Researcher: The target is a Zn-ribbon domain-containing OB-fold protein from Alphaproteobacteria.

Target sequence: MKHQVSLEYSLAKGWLAPWIEGLRQGKAIASHCKTCGGAQFPPLRLCPDCRTPSDGWVTLSGRAAIQWRTTGADGDFAVAKFEGAHGATVLRSAHLPPDAAHGRLRACPEGPPILQLEPEPDL

Starting minibinder sequence: GWVRIRVRVGESVMPLDANDEGSSMKVRVKSREELLEMRIALVELLEKIEGEPYVATQISVMLIEVLRRLQ

Computed backbone of the complex, before any changes:
Amino acid sequence: MKHQVSLEYSLAKGWLAPWIEGLRQGKAIASHCKTCGGAQFPPLRLCPDCRTPSDGWVTLSGRAAIQWRTTGADGDFAVAKFEGAHGATVLRSAHLPPDAAHGRLRACPEGPPILQLEPEPDL
Amino acid sequence: GWVRIRVRVGESVMPLDANDEGSSMKVRVKSREELLEMRIALVELLEKIEGEPYVATQISVMLIEVLRRLQ
Repeated sequence: MKHQVSLEYSLAKGWLAPWIEGLRQGKAIASHCKTCGGAQFPPLRLCPDCRTPSDGWVTLSGRAAIQWRTTGADGDFAVAKFEGAHGATVLRSAHLPPDAAHGRLRACPEGPPILQLEPEPDL
Repeated sequence: GWVRIRVRVGESVMPLDANDEGSSMKVRVKSREELLEMRIALVELLEKIEGEPYVATQISVMLIEVLRRLQ
């Protein structure tokens, strides 16, 4: 028996603009709590520790550790945690070798912004 | 204000407000077969979401919990 799935959303994109622009450029931008000093990727409007609005943004290294992988009909995905931030998210991983333990945020300068990883550069 | 994102998969519901600390992620599961069906459905959503990466991160919260339970 298939699960019923529904998606309903409305976003105020203004606050997210730095994060979205970072994705286009391949910069991993995290929300920052000045009071607690923590960073969150994906960004959170409220700090999970002190519950005040996140009052800044920080740029992470862009390196992410791969926790798990999963596949769909049309793509590969990875659960990853970005270095320097709390949280985890799922990103497209079609450009990663299947045995890579890390990746970097891949830019998407044209077209719709998406969450995707690319291989780390070799030395 | 802030906006709402809701994802419903069977009896499981994403937080009503992605930044609302009064809500919690709830994944009510009955069987491994249902978890596998949820994984497929959530991945299909992620394949189709373009231009809304923050929505994708919220779908990912549920998918990560489903994957954790399948371990």

All structures and binding outcomes discussed here are computed predictions, not measurements.

What does E21S do in the binder?

Modeller: Predicted binding stays about the same, so the starting design remains the parent. E21 sits in a loop and only grazes target C47, P48 and R51. The shorter serine rests against target L46, while binder N19 loses a hydrogen bond to the backbone of target R45. The glutamate's charge seems to contribute little here.

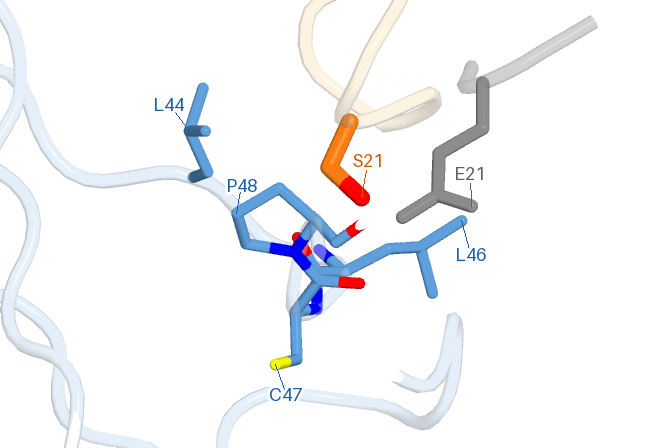
E21S near target L44, L46, C47 and P48, with the old binder laid onto the new pose, the old side chain gray, the new one orange and target residues blue. In every panel, a dashed line is a polar contact in that particular model; the text follows the consensus of the predictions, so the two can differ.

Researcher: What about V55T, in the second helix?

Modeller: It is predicted to weaken binding and is dropped. Valine lies against target L7 and Y9. Threonine, similar in shape but polar, keeps L7 and hydrogen-bonds to Y9. The binder's first strand also changes its backbone pairing: R6 moves from target E8 to S6, and binder R8 loses its bond to S6. A fully nonpolar side chain probably suits this patch better.

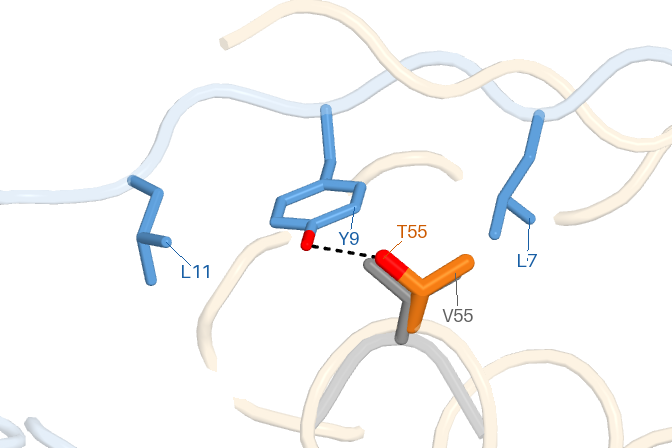
V55T beside target L7, Y9 and L11.

Researcher: And its neighbour, A56R?

Modeller: That variant is predicted to bind much more weakly, so alanine stays. A56 just brushes target L115, whereas arginine presses against it. Binder L46 and E47 lose their backbone hydrogen bonds to target R92, which forms a salt bridge with binder E50 instead. A long, charged side chain may be hard to accommodate in these hydrophobic surroundings.

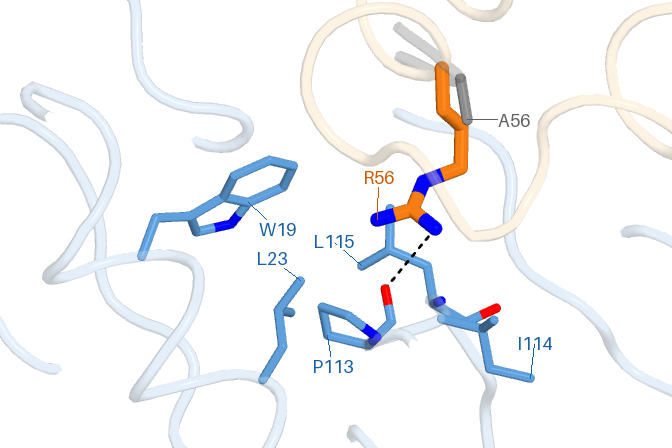
A56R among target W19, L23, P113, I114 and L115.

Researcher: How does R4N+E21R fare?

Modeller: It leaves predicted binding essentially unchanged, and neither mutation is kept. In the first strand, asparagine makes the same backbone hydrogen bond to target S10 as arginine, a bond that needs no particular side chain. In the loop, R21 reaches further than glutamate, hydrogen-bonding to target Q40 and touching L44, yet the pair shows no net benefit.

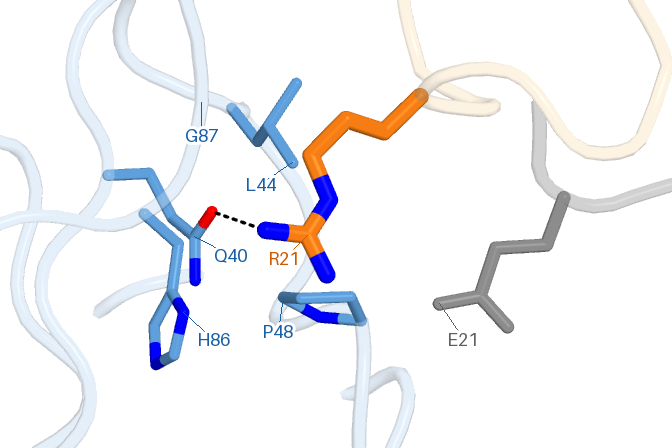
E21R near target Q40, L44 and P48, with the old binder laid onto the new pose.

Researcher: What happens with Y54W+T57F, both in the second helix?

Modeller: The variant is predicted to bind about as tightly as the parent, which stays. Tryptophan retains the tyrosine's contacts with target L16, W19 and P43, but loses L11 and the hydrogen bond to the P43 backbone. At binder position 57, phenylalanine keeps target P42 and trades W19 for T89. This region appears to accept more aromatic bulk without rewarding it.

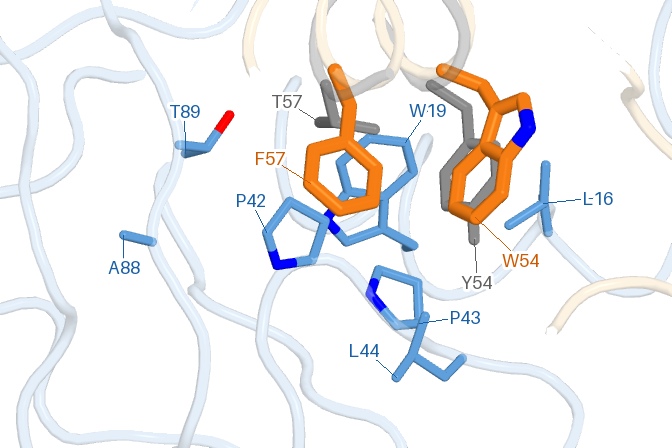
Y54W+T57F with target L16, W19, P42, P43 and T89.

Researcher: And E37R+Y54A?

Modeller: Predicted binding hardly moves, and the pair is set aside. E37, in the first helix, skims target M1 and H3, while arginine leans on H3 and hydrogen-bonds to it. Alanine at binder position 54 gives up all the tyrosine's contacts except target L11. The ring may be dispensable, or the arginine may offset its loss.

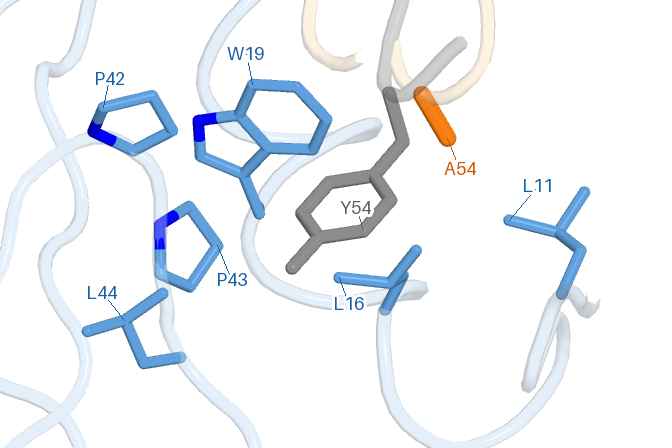
Y54A with target L11, L16, W19 and P43.

Researcher: What does I5A+L67K do?

Modeller: Predicted binding is far weaker, and the parent stands. The variant has no reliable bound arrangement, so its contacts are unknown. In the parent, I5 in the first strand rests on target Y9, and L67 in the second helix on target W68 and T70. Shrinking one hydrophobic side chain and putting a charge in place of the other could undermine both sites, though their effects cannot be separated.

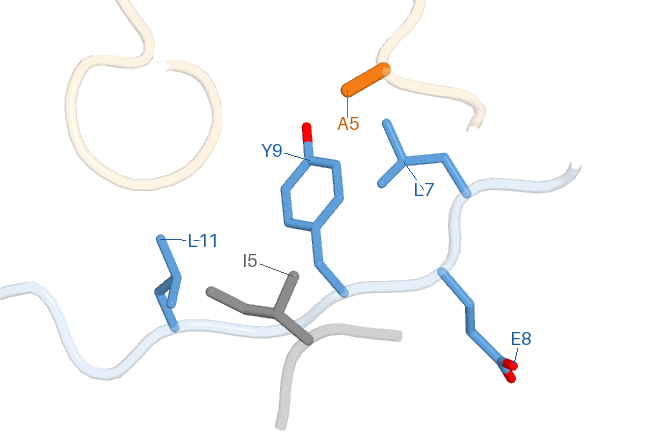
I5A near target L7, Y9 and L11, with the variant laid onto the parent's pose.

Researcher: How about L45M, in the first helix?

Modeller: There is no appreciable change in predicted binding, so leucine stays. Leucine touches target V5, and the longer, more flexible methionine reaches both V5 and L7. Either hydrophobic side chain seems adequate for this face of the target strand.

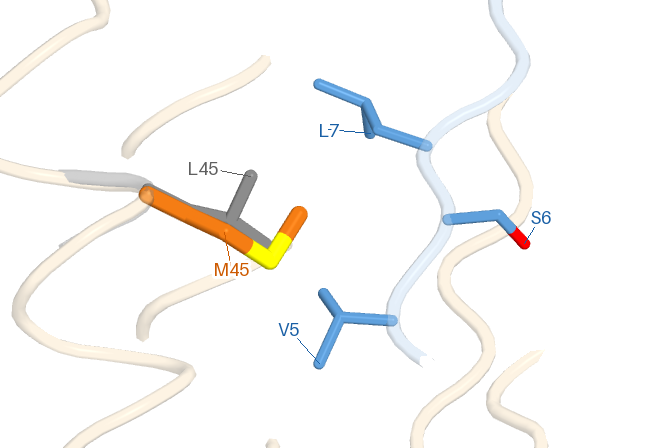
L45M beside target V5, S6 and L7.

Researcher: And the loop mutation E50T?

Modeller: It is predicted to bind much like the parent and is not carried forward. Threonine keeps the glutamate's contact with target P112 and adds I114. E50 has no salt bridge in this parent, which may be why its charge can go at little cost.

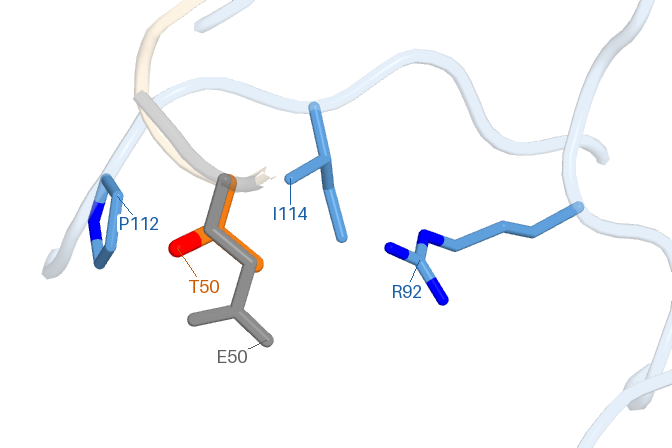
E50T near target R92, P112 and I114.

Researcher: What comes of T57Y+R68I, in the second helix?

Modeller: The pair is predicted to weaken binding and is discarded. Tyrosine exchanges target W19 for T89 and keeps P42, as phenylalanine did. Isoleucine touches target W68, as arginine does. Elsewhere, binder P53 loses target L115, and binder L67 loses target T70, suggesting that the helix sits less snugly at both ends. Either the tyrosine's hydroxyl or the branched isoleucine could be responsible.

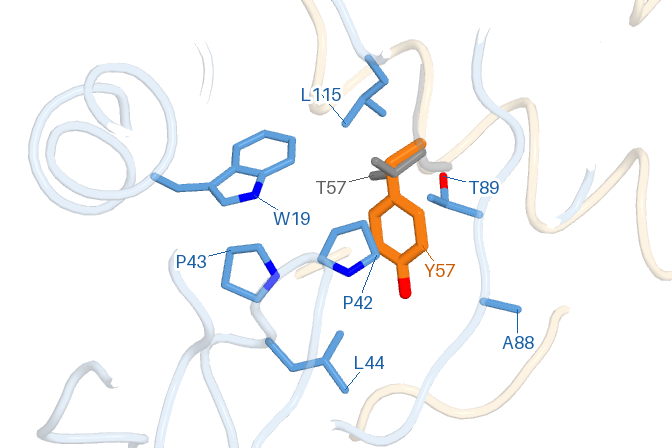
T57Y among target W19, P42, T89 and L115.

Researcher: What about R8M, in the first strand?

Modeller: Predicted binding is about level, so the parent is retained. R8 makes a backbone hydrogen bond with target S6, whereas methionine only skirts Q4, V5 and S6. Binder R6 also loses its backbone bond to target E8, and binder I5 moves from target Y9 to L7. This particular strand pairing apparently can loosen without much penalty.

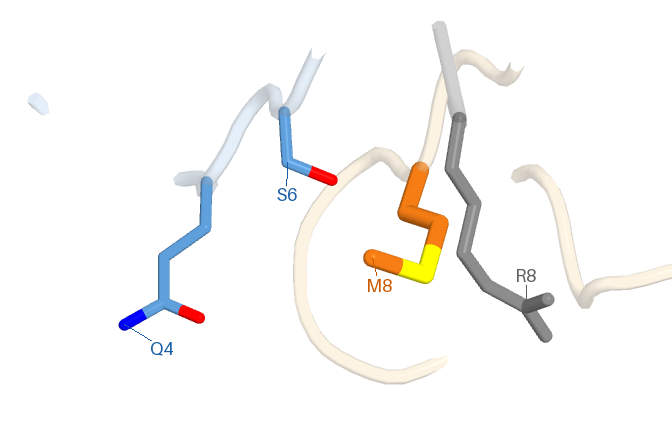
R8M near target Q4 and S6, with the old binder laid onto the new pose.

Researcher: How does I5V+L67N turn out?

Modeller: It is predicted to bind far more weakly and is rejected. Valine preserves the contact with target Y9. Asparagine keeps target W68 but loses T70, and binder R39 loses its hydrogen bonds to target T70 and T71. Those losses point toward the polar residue at position 67, which would also fit I5A+L67K. Both variants shorten I5 too, however, so neither isolates the cause.

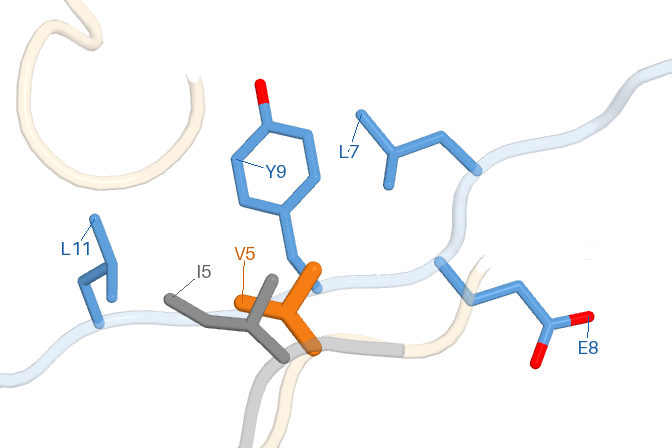
I5V beside target L7, E8, Y9 and L11.

Researcher: What is the effect of L36E+I49E, both in the first helix?

Modeller: Predicted binding is stronger, and this variant becomes the parent. Position 36 has no consistent target contact before or after. I49 only grazes target L7 and R92, while glutamate settles against L7, presumably through its nonpolar stem. Binder E50 gains a salt bridge with target R92, as binder L46 and E47 lose their backbone bonds to it. That bridge may help, but the same exchange accompanies A56R, so the contacts do not fully explain the gain, and neither mutation can take sole credit.

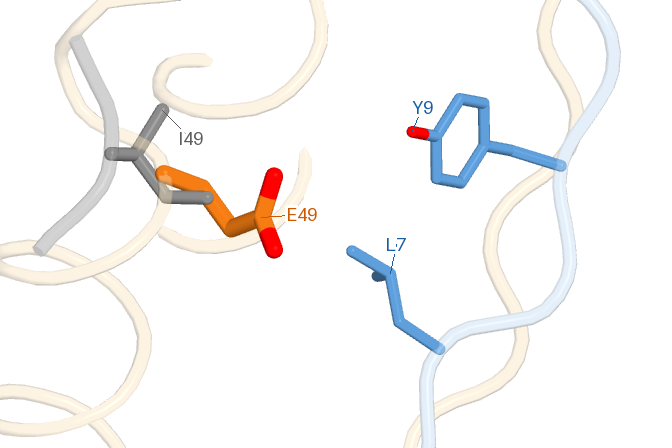
I49E next to target L7 and Y9.

Researcher: On that parent, what does E50Y+R68L do?

Modeller: It is predicted to weaken binding sharply and is not kept. No dependable complex emerges. In the parent, E50 pairs with target R92 and touches I114, while binder R68 lies against target W68. Tyrosine cannot form the salt bridge, which may matter more now than it did for E50T. Replacing R68 is also suspect, since both variants that do so fare worse.

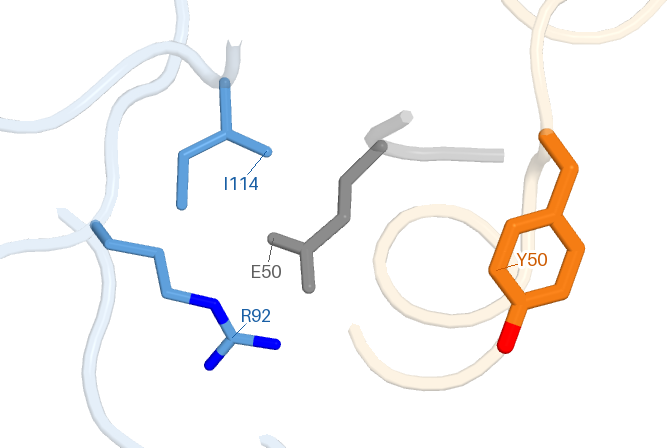
E50Y near target R92 and I114, with the variant laid onto the parent's pose.

Researcher: And G10H+S60Y?

Modeller: Predicted binding is much weaker, so the parent stays. The variant cannot be placed on the target with confidence. In the parent, loop residue G10 makes a backbone hydrogen bond with target Q4, and S60 in the second helix sits against target V90. Histidine could restrict a backbone shape that glycine allows, or tyrosine could be too large where the helix approaches the target closely.

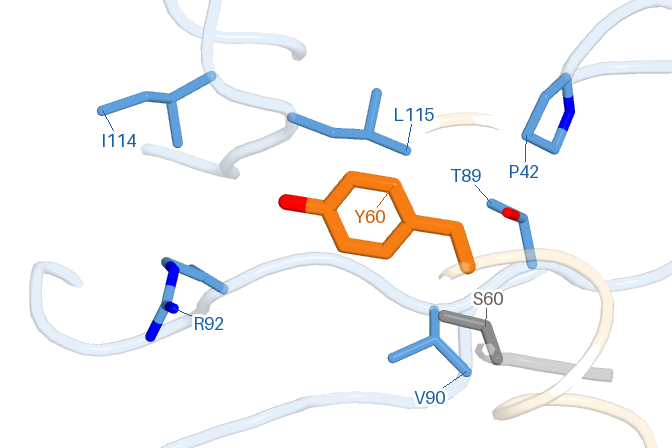
S60Y among target P42, T89, V90, R92 and L115.

Researcher: What happens with P15V, in the second strand?

Modeller: The variant is predicted to bind much more tightly and becomes the parent. Neither proline nor valine makes a lasting target contact, but the pose shifts. Binder W2 now lies against target E8 and Y9 and gains a backbone hydrogen bond with S10, while binder P53 loses target L115. Binder R4, R6 and R8 pair with target E8, S6 and Q4 respectively, two residues along from their starting partners.

Proline lacks a backbone NH and often disrupts sheets, whereas valine favors them. A plausible inference is that a more regular second strand helps position the first against the target.

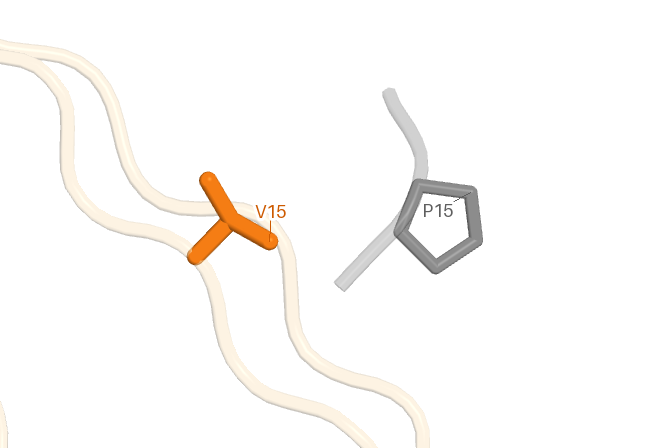
P15V, with the old binder laid onto the new pose and no target residue close enough to draw.

Researcher: From there, how does R39Y+E52D fare?

Modeller: The pair is predicted to weaken binding greatly and is dropped. It yields no trustworthy bound structure. In the parent, R39 in the first helix hydrogen-bonds to target T70 and the backbone of T71, while binder loop residue E52 merely brushes target Y9 and L11. Tyrosine cannot reproduce arginine's array of hydrogen-bond donors, making it the likelier cause, although E52D may contribute.

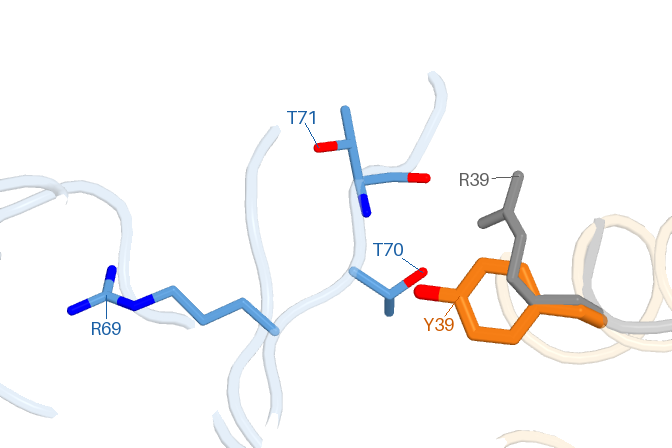
R39Y near target R69, T70 and T71, with the variant laid onto the parent's pose.

Researcher: Which design is best overall?

Modeller: The one carrying P15V+L36E+I49E, which is predicted to bind far more tightly than the starting design and has a confidently modelled interface.

Its sequence: GWVRIRVRVGESVMVLDANDEGSSMKVRVKSREELEEMRIALVELLEKEEGEPYVATQISVMLIEVLRRLQ

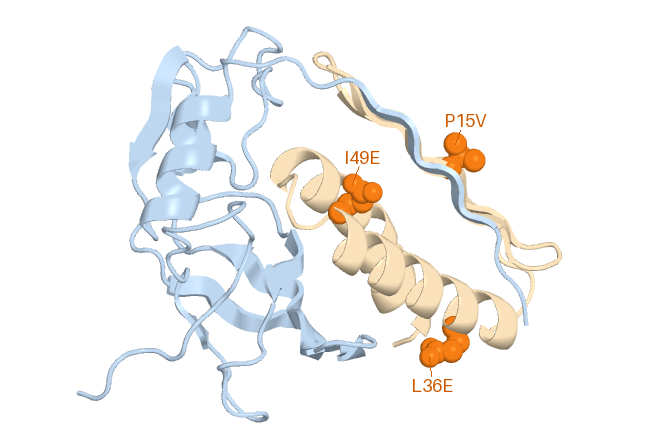
The whole final complex, with the target pale blue, the binder pale orange and side chains that differ from the start as orange spheres.

Researcher: What does this target want from a binder?

Modeller: The predictions favor a strand whose backbone pairs with target Q4 through S10, supported by a sheet-forming residue such as valine at binder position 15. Nonpolar binder residues V3, I5, V7, L45 and V55 cover target V5, L7 and Y9.

The helices supply further hydrophobic contacts: binder V43 and L46 meet target F77, binder P53 meets target W19, binder L63 and I64 meet target V90, and binder L67 meets target W68. Polar contacts come from binder R39 to target T70 and T71, and from binder E50 to target R92. Glutamates at binder positions 36 and 49 are favored as a pair, while positions 4, 8, 21 and 54 look tolerant in the starting design.

The predictions argue against proline at binder position 15, a polar side chain at 55 and a bulky, charged one at 56. Less certainly, because the evidence comes from paired mutations, they favor keeping position 60 small, 67 hydrophobic, and arginine at 39 and 68.